# Mutating a minibinder against molybdopterin-guanine dinucleotide biosynthesis protein B

The target was molybdopterin-guanine dinucleotide biosynthesis protein B from Paenibacillus, or possibly one domain of it.

Target sequence: MKDTPMPSTIDRQHTPVVIQIVGYKNSGKTTLIGALLQHWSTQGKKVAVIKHDAHEFQMDHAGTDTYAHTQAGAAAIAISSATRTAIIEQHSSTLEELISRFEVGYDLILVEGFKQAHYPKIVIVADEQGISLVHELVQVKWVYNRYSSSISSNLKEITFIDAEKDGIITIIHELENYIEAQGEH

Starting binder sequence: MTLKEVIEFLLEKYGDELSEEMVEKAEEIAEKEVSEKLEKLIEKLYKKFANDDNAVFLLQILFVLVDALKNGVDDITIFVEDENGVEVFTN

Computed backbone of the complex, before any changes:
């Protein structure tokens, strides 16, 4: 008899959990990402952080495959220090290419920005303008509220977090629960 | 910040710790014009690395970027790994 597949440490789920952190500039994205990265690294999780500052409007439309051509120009160049290694490749990369790159061996991918992408999102609200993102974007799961006003909504699937009341601890617990629910560990 | 501004900061703050060869190369590339895409990438790298003990690390990355531009390439992806994980910078 064959054993029933177990969800424990078996590689049944090949894609890491992807979470976007979205907000207008100076909303606190970098600070939040830093805290999240530090937390999960102390838990022994492998985390990738993706930052992209160009080409949001260059998404391939209509579902047609993109010519995402990995060109083998020069070989990758490595630079090492005592604490860091950089690998430099002479091509740009799309969000989907980078997510695919971390598909094996990573537990979590944090994405700064990419408002139009369709991954689960933390929206940081630091002013009135940020409130509109909560309503405009898809897959908003958490609102990290740094604005002084209460945000109330009839959107029952969104968790609202007050950044001033242990917000970092709260969002970490929310993400831990979310990640656990997505994984079979 | 421009490439020149980043290099001038690094030389002012860390120049006494650099080899003569690195100082000369840094001064040479400081005068290079770089694309807007590379300047935005350089600014992100600066904000991440300029104030820690690895300023030589940042300079070495800048040397590679300028060399790539001399060969007509300014589309770059950089994977930086440390004890906390990997951070990717791309343009």
């Amino acid at each position: 008899m064959k054993d029933t597949p177990m969800p424990s440490t078996i590689d049944r789920q090949h894609t890491p959990v992807v979470i976007q952190i979205v907000g207008y500039k100076n909303s606190g994205k970098t600070t939040l990402i830093g805290a999240l990265l530090q937390h999960w690294s102390t838990q022994g999780k492998k985390v990738a952080v993706i930052k992209h500052d160009a080409h949001e409007f260059q998404m391939d439309h209509a579902g047609t495959d993109t010519y995402a051509h990995t060109q083998a120009g020069a070989a990758a160049i490595a630079i090492s220090s005592a604490t860091r290694t950089a690998i430099i490749e002479q091509h740009s990369s799309t969000l989907e290419e980078l997510i695919s790159r971390f598909e094996v061996g990573y537990d979590l991918i944090l994405v700064e920005g990419f408002k139009q992408a369709h991954y689960p999102k933390i929206v940081i609200v630091a002013d009135e303008q940020g409130i509109s993102l909560v309503h405009e974007l898809v897959q908003v799961k958490w609102v990290y509220n740094r604005y002084s006003s209460s945000i109330s909504s009839n959107l029952k699937e969104i968790t609202f977090i007050d950044a001033e009341k242990d917000g970092i601890i709260t969002i970490i617990h929310e993400l831990e629960n979310y990640i656990e629910a997505q994984g079979e560990h | 910040m421009t490439l020149k501004e980043v290099i001038e900061f690094l030389l002012e703050k860390y120049g006494d710790e650099l080899s003569e060869e690195m100082v000369e190369k840094a001064e040479e590339i400081a005068e290079k014009e770089v694309s807007e895409k590379l300047e935005k990438l350089i600014e992100k790298l600066y904000k991440k690395f300029a104030n820690d003990d690895n300023a030589v690390f940042l300079l070495q990355i800048l040397f590679v970027l300028v060399d790539a531009l001399k060969n007509g390439v300014d589309d770059i992806t950089i994977f930086v790994e440390d004890e906390n994980g990997v951070e990717v910078f791309t343009n």

All structures and binding outcomes described here were predicted by computer rather than measured.

Candidate 1. With Phe49 to Tyr, in the binder's third helix, the predicted hold on the target was essentially unchanged. The phenylalanine had rested against target Arg84, whereas the tyrosine found no lasting partner. That contact therefore seemed dispensable, and the starting design remained the parent.

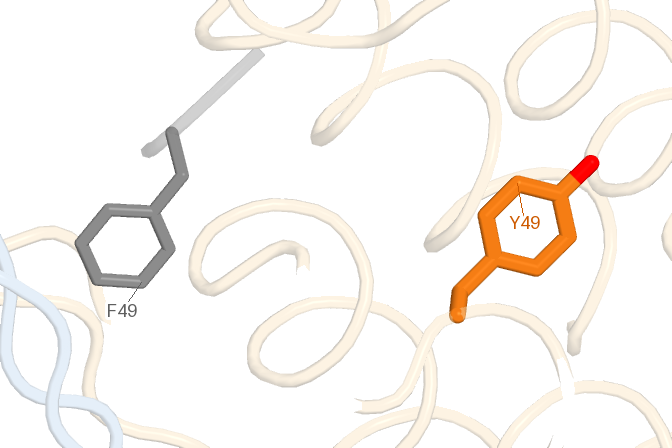
Phe49 to Tyr, with the old side chain in gray and the new in orange; target residues, blue in the close-ups, are too distant to appear here. In every panel, a dashed line is a polar contact in that particular model; a bond that most other predictions lack is treated as absent in the text.

Candidate 2. With Val80 to Leu, in the first strand, the binder likely ranked above the parent. Valine had touched target Arg84, while the longer leucine met Ala86, plausibly a better match for a nonpolar side chain. Elsewhere, binder Phe9 gained contact with target Lys51, and binder Ile61 lost target Ile88. This candidate became the parent.

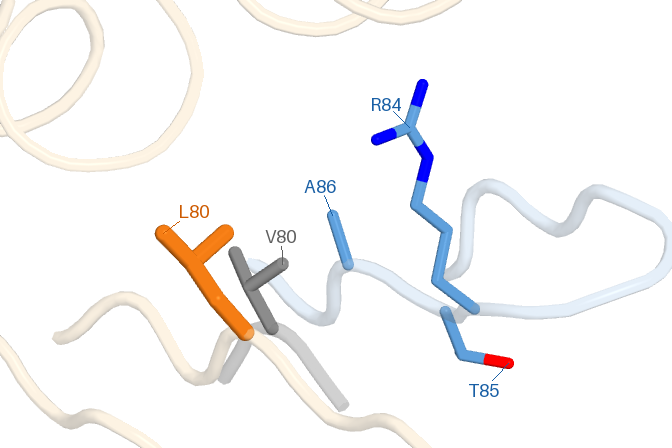
Val80 to Leu beside target Arg84, Thr85 and Ala86.

Candidate 3. According to the prediction, the Ile76 to Leu variant bound better than the parent. From the loop before the first strand, isoleucine had only grazed target Ile88, Glu89, His91 and Ser92, whereas leucine settled against Gln90. The two side chains are isomers, so the gain probably came from shape, with leucine branching farther from the backbone. The mutation was carried forward.

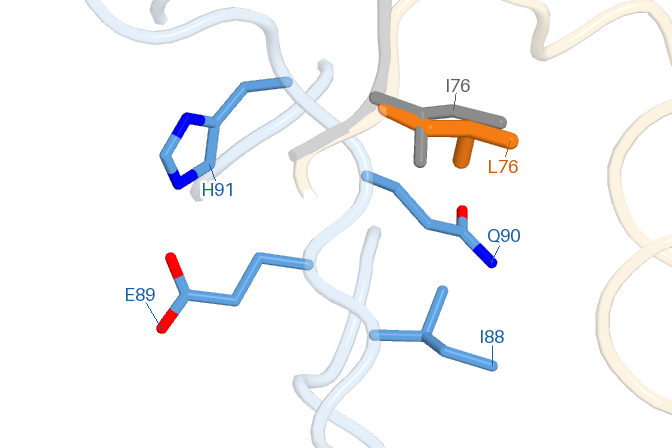
Ile76 to Leu with target Ile88, Glu89, Gln90 and His91.

Candidate 4. With Ala68 to Leu, in the fourth helix, the modelled grip loosened sharply. Alanine had brushed target Gln90; leucine reached Ile77, but the binder shifted on the target. Binder Glu12 lost its salt bridge to target Lys51, and binder Tyr14 left target Arg84. New contacts around target Glu56 to Met59 evidently did not compensate. The extra bulk probably did not fit the original arrangement, and the parent was kept.

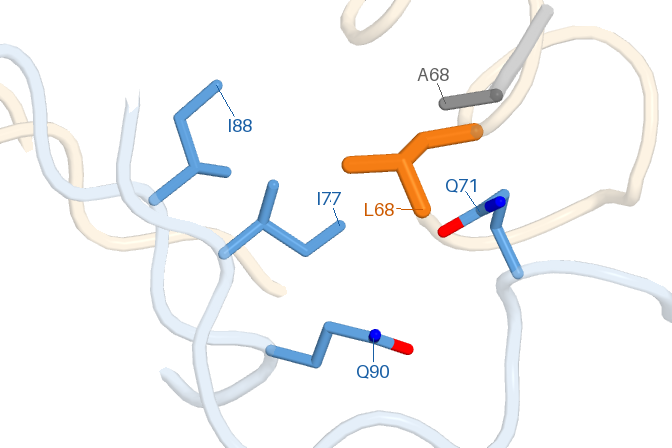
Ala68 to Leu among target Gln71, Ile77, Ile88 and Gln90.

Candidate 5. With Phe57 to Ile, also in the fourth helix, the binder was predicted to fall far below the parent. The ring had spread across target Ile79, Ser80, Ser81, Arg84, Thr85 and Ala86. Isoleucine retained only Ile79, Ser80 and Arg84, suggesting that this patch needed a broad, flat side chain as well as a hydrophobic one. The mutation was dropped.

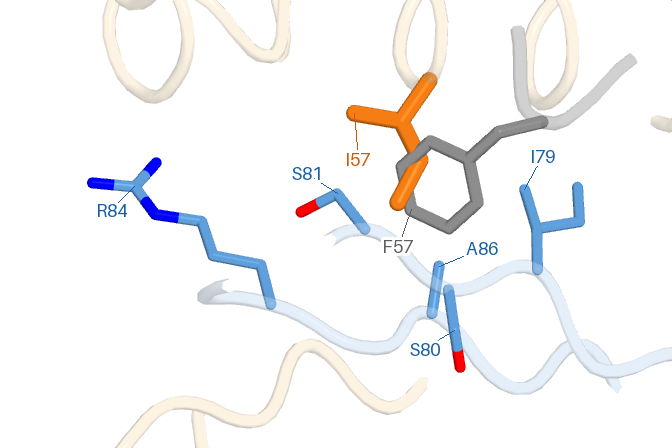
Phe57 to Ile against target Ile79, Ser80, Ser81, Arg84 and Ala86.

Candidate 6. The Val73 to Ile variant was predicted to bind no differently from the parent. Both side chains lay against target Gln90 from a binder loop. The added carbon found no new partner, and the parent stayed in place.

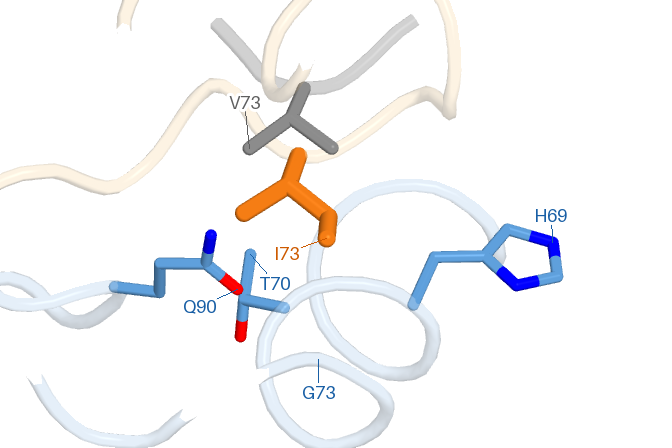
Val73 to Ile near target His69, Thr70, Gly73 and Gln90.

Candidate 7. With Glu5 to Ser, in the first helix, the computed hold tightened. The glutamate had placed its negative charge near that of target Asp53, whereas serine formed a hydrogen bond with the same aspartate. Exchanging repulsion for attraction was the likely benefit. Binder Glu87 also came to rest against target Lys51, although binder Asn91 lost touch with Asp53. This became the new parent.

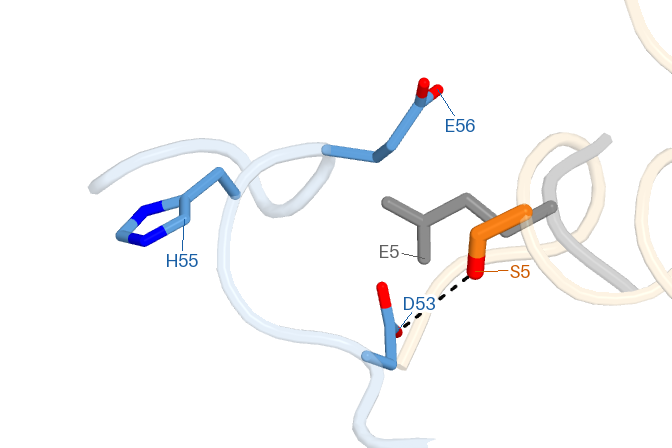
Glu5 to Ser beside target Asp53, His55 and Glu56.

Candidate 8. With Gln60 to Ala, in the fourth helix, the binder likely ranked far below the parent. Both residues touched target Ile79, so the local contacts did not explain the drop. Farther away, binder Ser5, Phe9 and Glu12 lost target Asp53, Lys51 and Thr30, respectively, despite gains around target Ser81 and Arg84. Glutamine may have helped seat the binder so that its first helix reached the target, and it was retained.

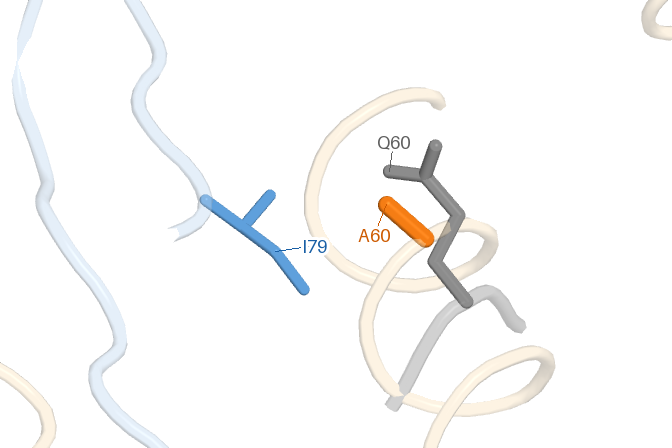
Gln60 to Ala next to target Ile79.

Candidate 9. In the prediction, the Thr77 to Ser variant bound about as well as the parent. This first-strand position kept its main-chain hydrogen bonds with target Glu89 and His91, and its bonds to the backbone of His91 and Ser93, while other contacts with Ser93 disappeared. Binder Glu87 also lost its salt bridge to target Lys51, and binder Asp75 gained a backbone bond with target Ser92. Threonine's methyl group seemed optional, but the parent stood.

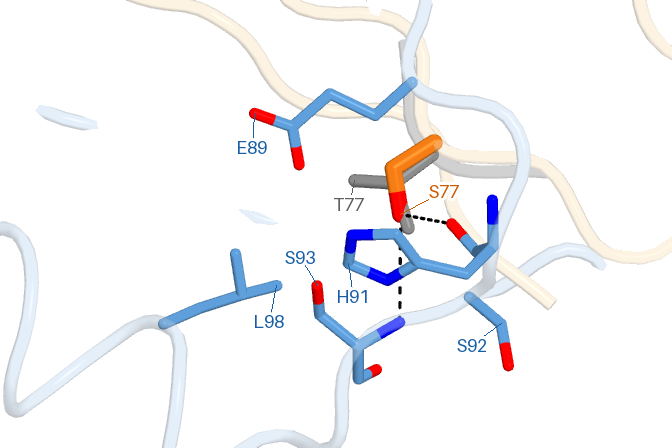
Thr77 to Ser with target Glu89, His91, Ser92, Ser93 and Leu98.

Candidate 10. With Ile61 to Arg, in the fourth helix, the predicted hold weakened drastically. Isoleucine had covered target Ile79 and Ala86, while the arginine variant could not be placed reliably on the target. Its contacts were thus unknown, but burying a long, charged side chain against that nonpolar patch would be costly. The mutation was discarded.

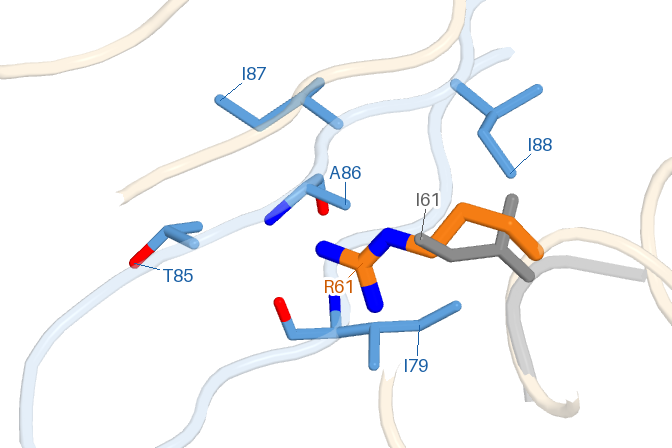
Ile61 to Arg, overlaid on the parent's pose, with target Ile79, Thr85, Ala86, Ile87 and Ile88.

Candidate 11. With Glu87 to Pro, in the second strand, the binder was expected to rank well below the parent. Glutamate had lain against target Val49 and Lys51 and formed a salt bridge with the lysine; proline merely skimmed Val49. Binder Phe9 also lost target Lys51, and binder Val86 lost target Ala48. Proline lacks an amide hydrogen and restricts the backbone, so strand distortion may have compounded the missing charge. The parent was kept.

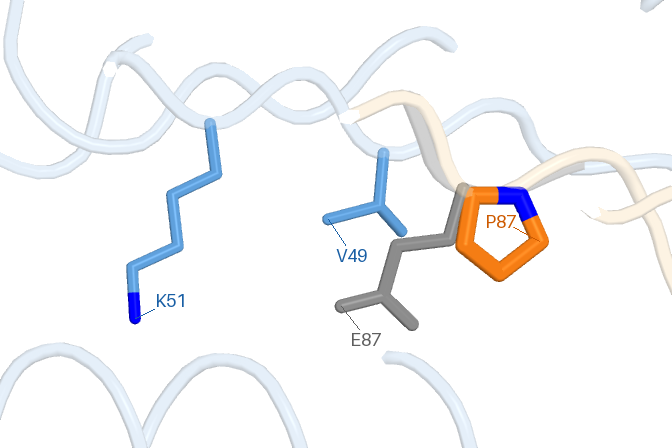
Glu87 to Pro facing target Val49 and Lys51.

Candidate 12. According to the model, the Ala68 to Val variant bound much worse than the parent. Alanine's light touch on target Gln90 gave way to an equally light one on Ile77, and the binder again shifted. Its first helix lost target Asp53, Lys51 and Thr30, while binder Lys48 approached the like charge of target Arg84. Together with the leucine result, this suggested little room beyond a methyl group, and alanine stayed.

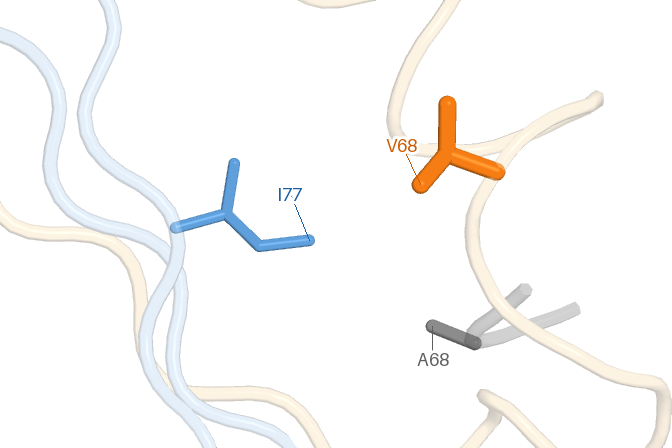
Ala68 to Val near target Ile77.

Candidate 13. With Tyr14 to Ser, in the first helix, the modelled hold became far weaker. Tyrosine had leaned on target Arg84, whereas serine made no persistent contact. Binder Phe49 and Asp52 engaged that arginine instead, but binder Ser5, Phe9 and Glu12 lost their target partners. The ring may have anchored the first helix, and the mutation was not adopted.

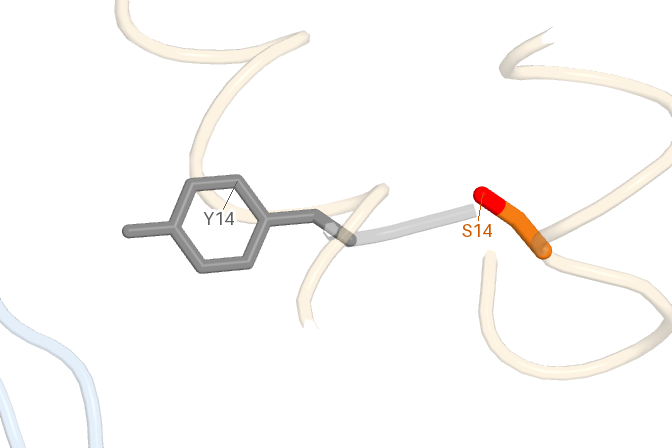
Tyr14 to Ser, with no target residue near enough to be drawn.

Candidate 14. With Leu80 to His, in the first strand, the binder likely ranked far beneath the parent. Leucine had sat against target Ala86, and the histidine variant yielded no trustworthy binding arrangement. Since valine had been workable here and leucine better, a polar ring probably suited this nonpolar site poorly. Leucine was retained.

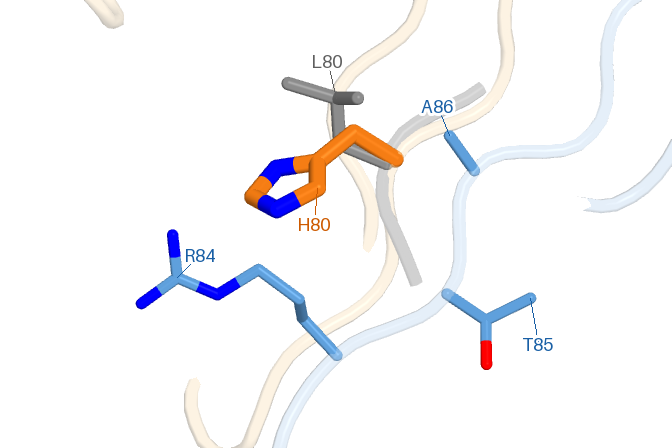
Leu80 to His beside target Arg84, Thr85 and Ala86.

Candidate 15. The Ile61 to Leu variant was computed to bind much like the parent. Leucine preserved the fourth helix's contacts with target Ile79 and Ala86 and added Ile88, while binder Val64, Leu65 and Phe89 also gained partners. These additions brought no clear benefit, so the parent stayed. Given the arginine result, nonpolar character seemed more important here than exact branching.

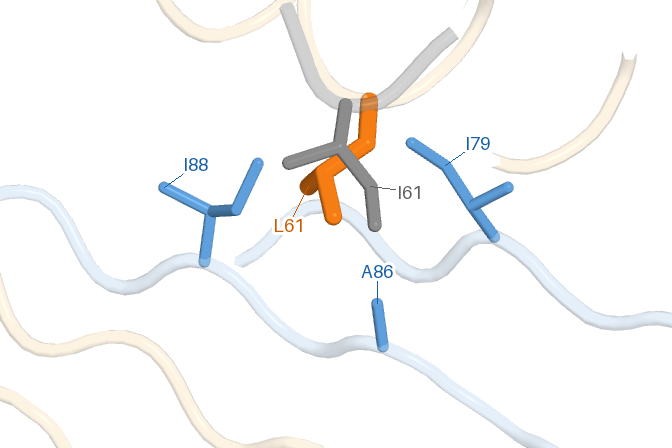
Ile61 to Leu against target Ile79, Ala86 and Ile88.

Candidate 16. With Asp82 to Asn, in the first strand, the predicted hold was about the same. Both residues only grazed target Thr83 and Arg84, so the negative charge apparently contributed little. Elsewhere, binder Asn54 lost a hydrogen bond to target Arg84 and binder Phe57 gained target Ser81. The parent was unchanged.

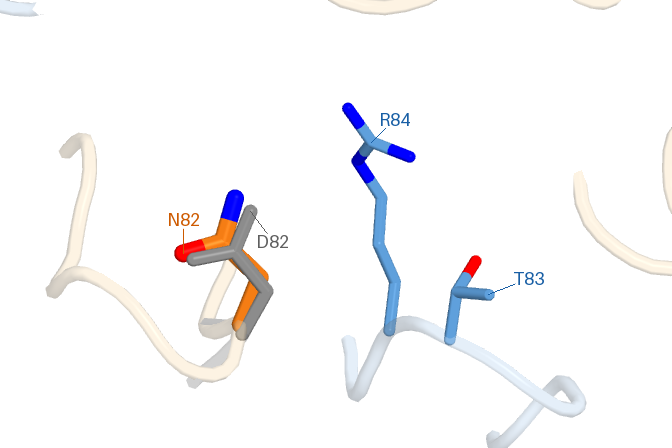
Asp82 to Asn near target Thr83 and Arg84.

The best design was candidate 7, which combined Val80 to Leu, Ile76 to Leu and Glu5 to Ser. It was predicted to bind far better than the starting design, with a confidently modelled interface.

Final binder sequence: MTLKSVIEFLLEKYGDELSEEMVEKAEEIAEKEVSEKLEKLIEKLYKKFANDDNAVFLLQILFVLVDALKNGVDDLTIFLEDENGVEVFTN

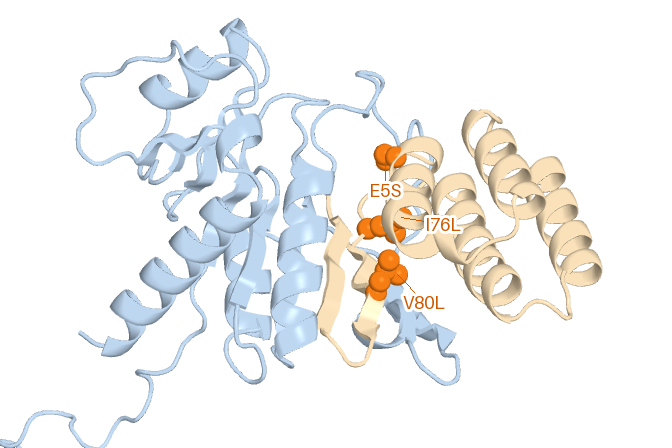
The final complex, with the target in pale blue, the binder in pale orange and the mutated side chains as orange spheres.

The predictions favored a binder that paired its two strands with the target's, along target Thr85 to His91 and Val47 to Asp53. Binder Phe79, Val86 and Val88 supplied hydrophobic contacts around target Leu98, Phe102 and Tyr106, although none was mutated. Glutamate at binder position 87 complemented target Lys51, and either threonine or serine served at 77.

On the target surface around Ile79 and Ala86, the predictions favored the binder's broad ring at 57, glutamine at 60, isoleucine or leucine at 61, and leucine at 80. Near target Gln90, they preferred leucine at 76 and a small alanine at 68. In the first helix, serine at 5 suited target Asp53, and tyrosine at 14 suited target Arg84.

They disfavored a negative charge beside target Asp53 and, in the binder, arginine at 61, histidine at 80, proline at 87, added bulk at 68, and smaller side chains at 14, 57 or 60. Conservative mutations at binder positions 49, 73 and 82 made little predicted difference.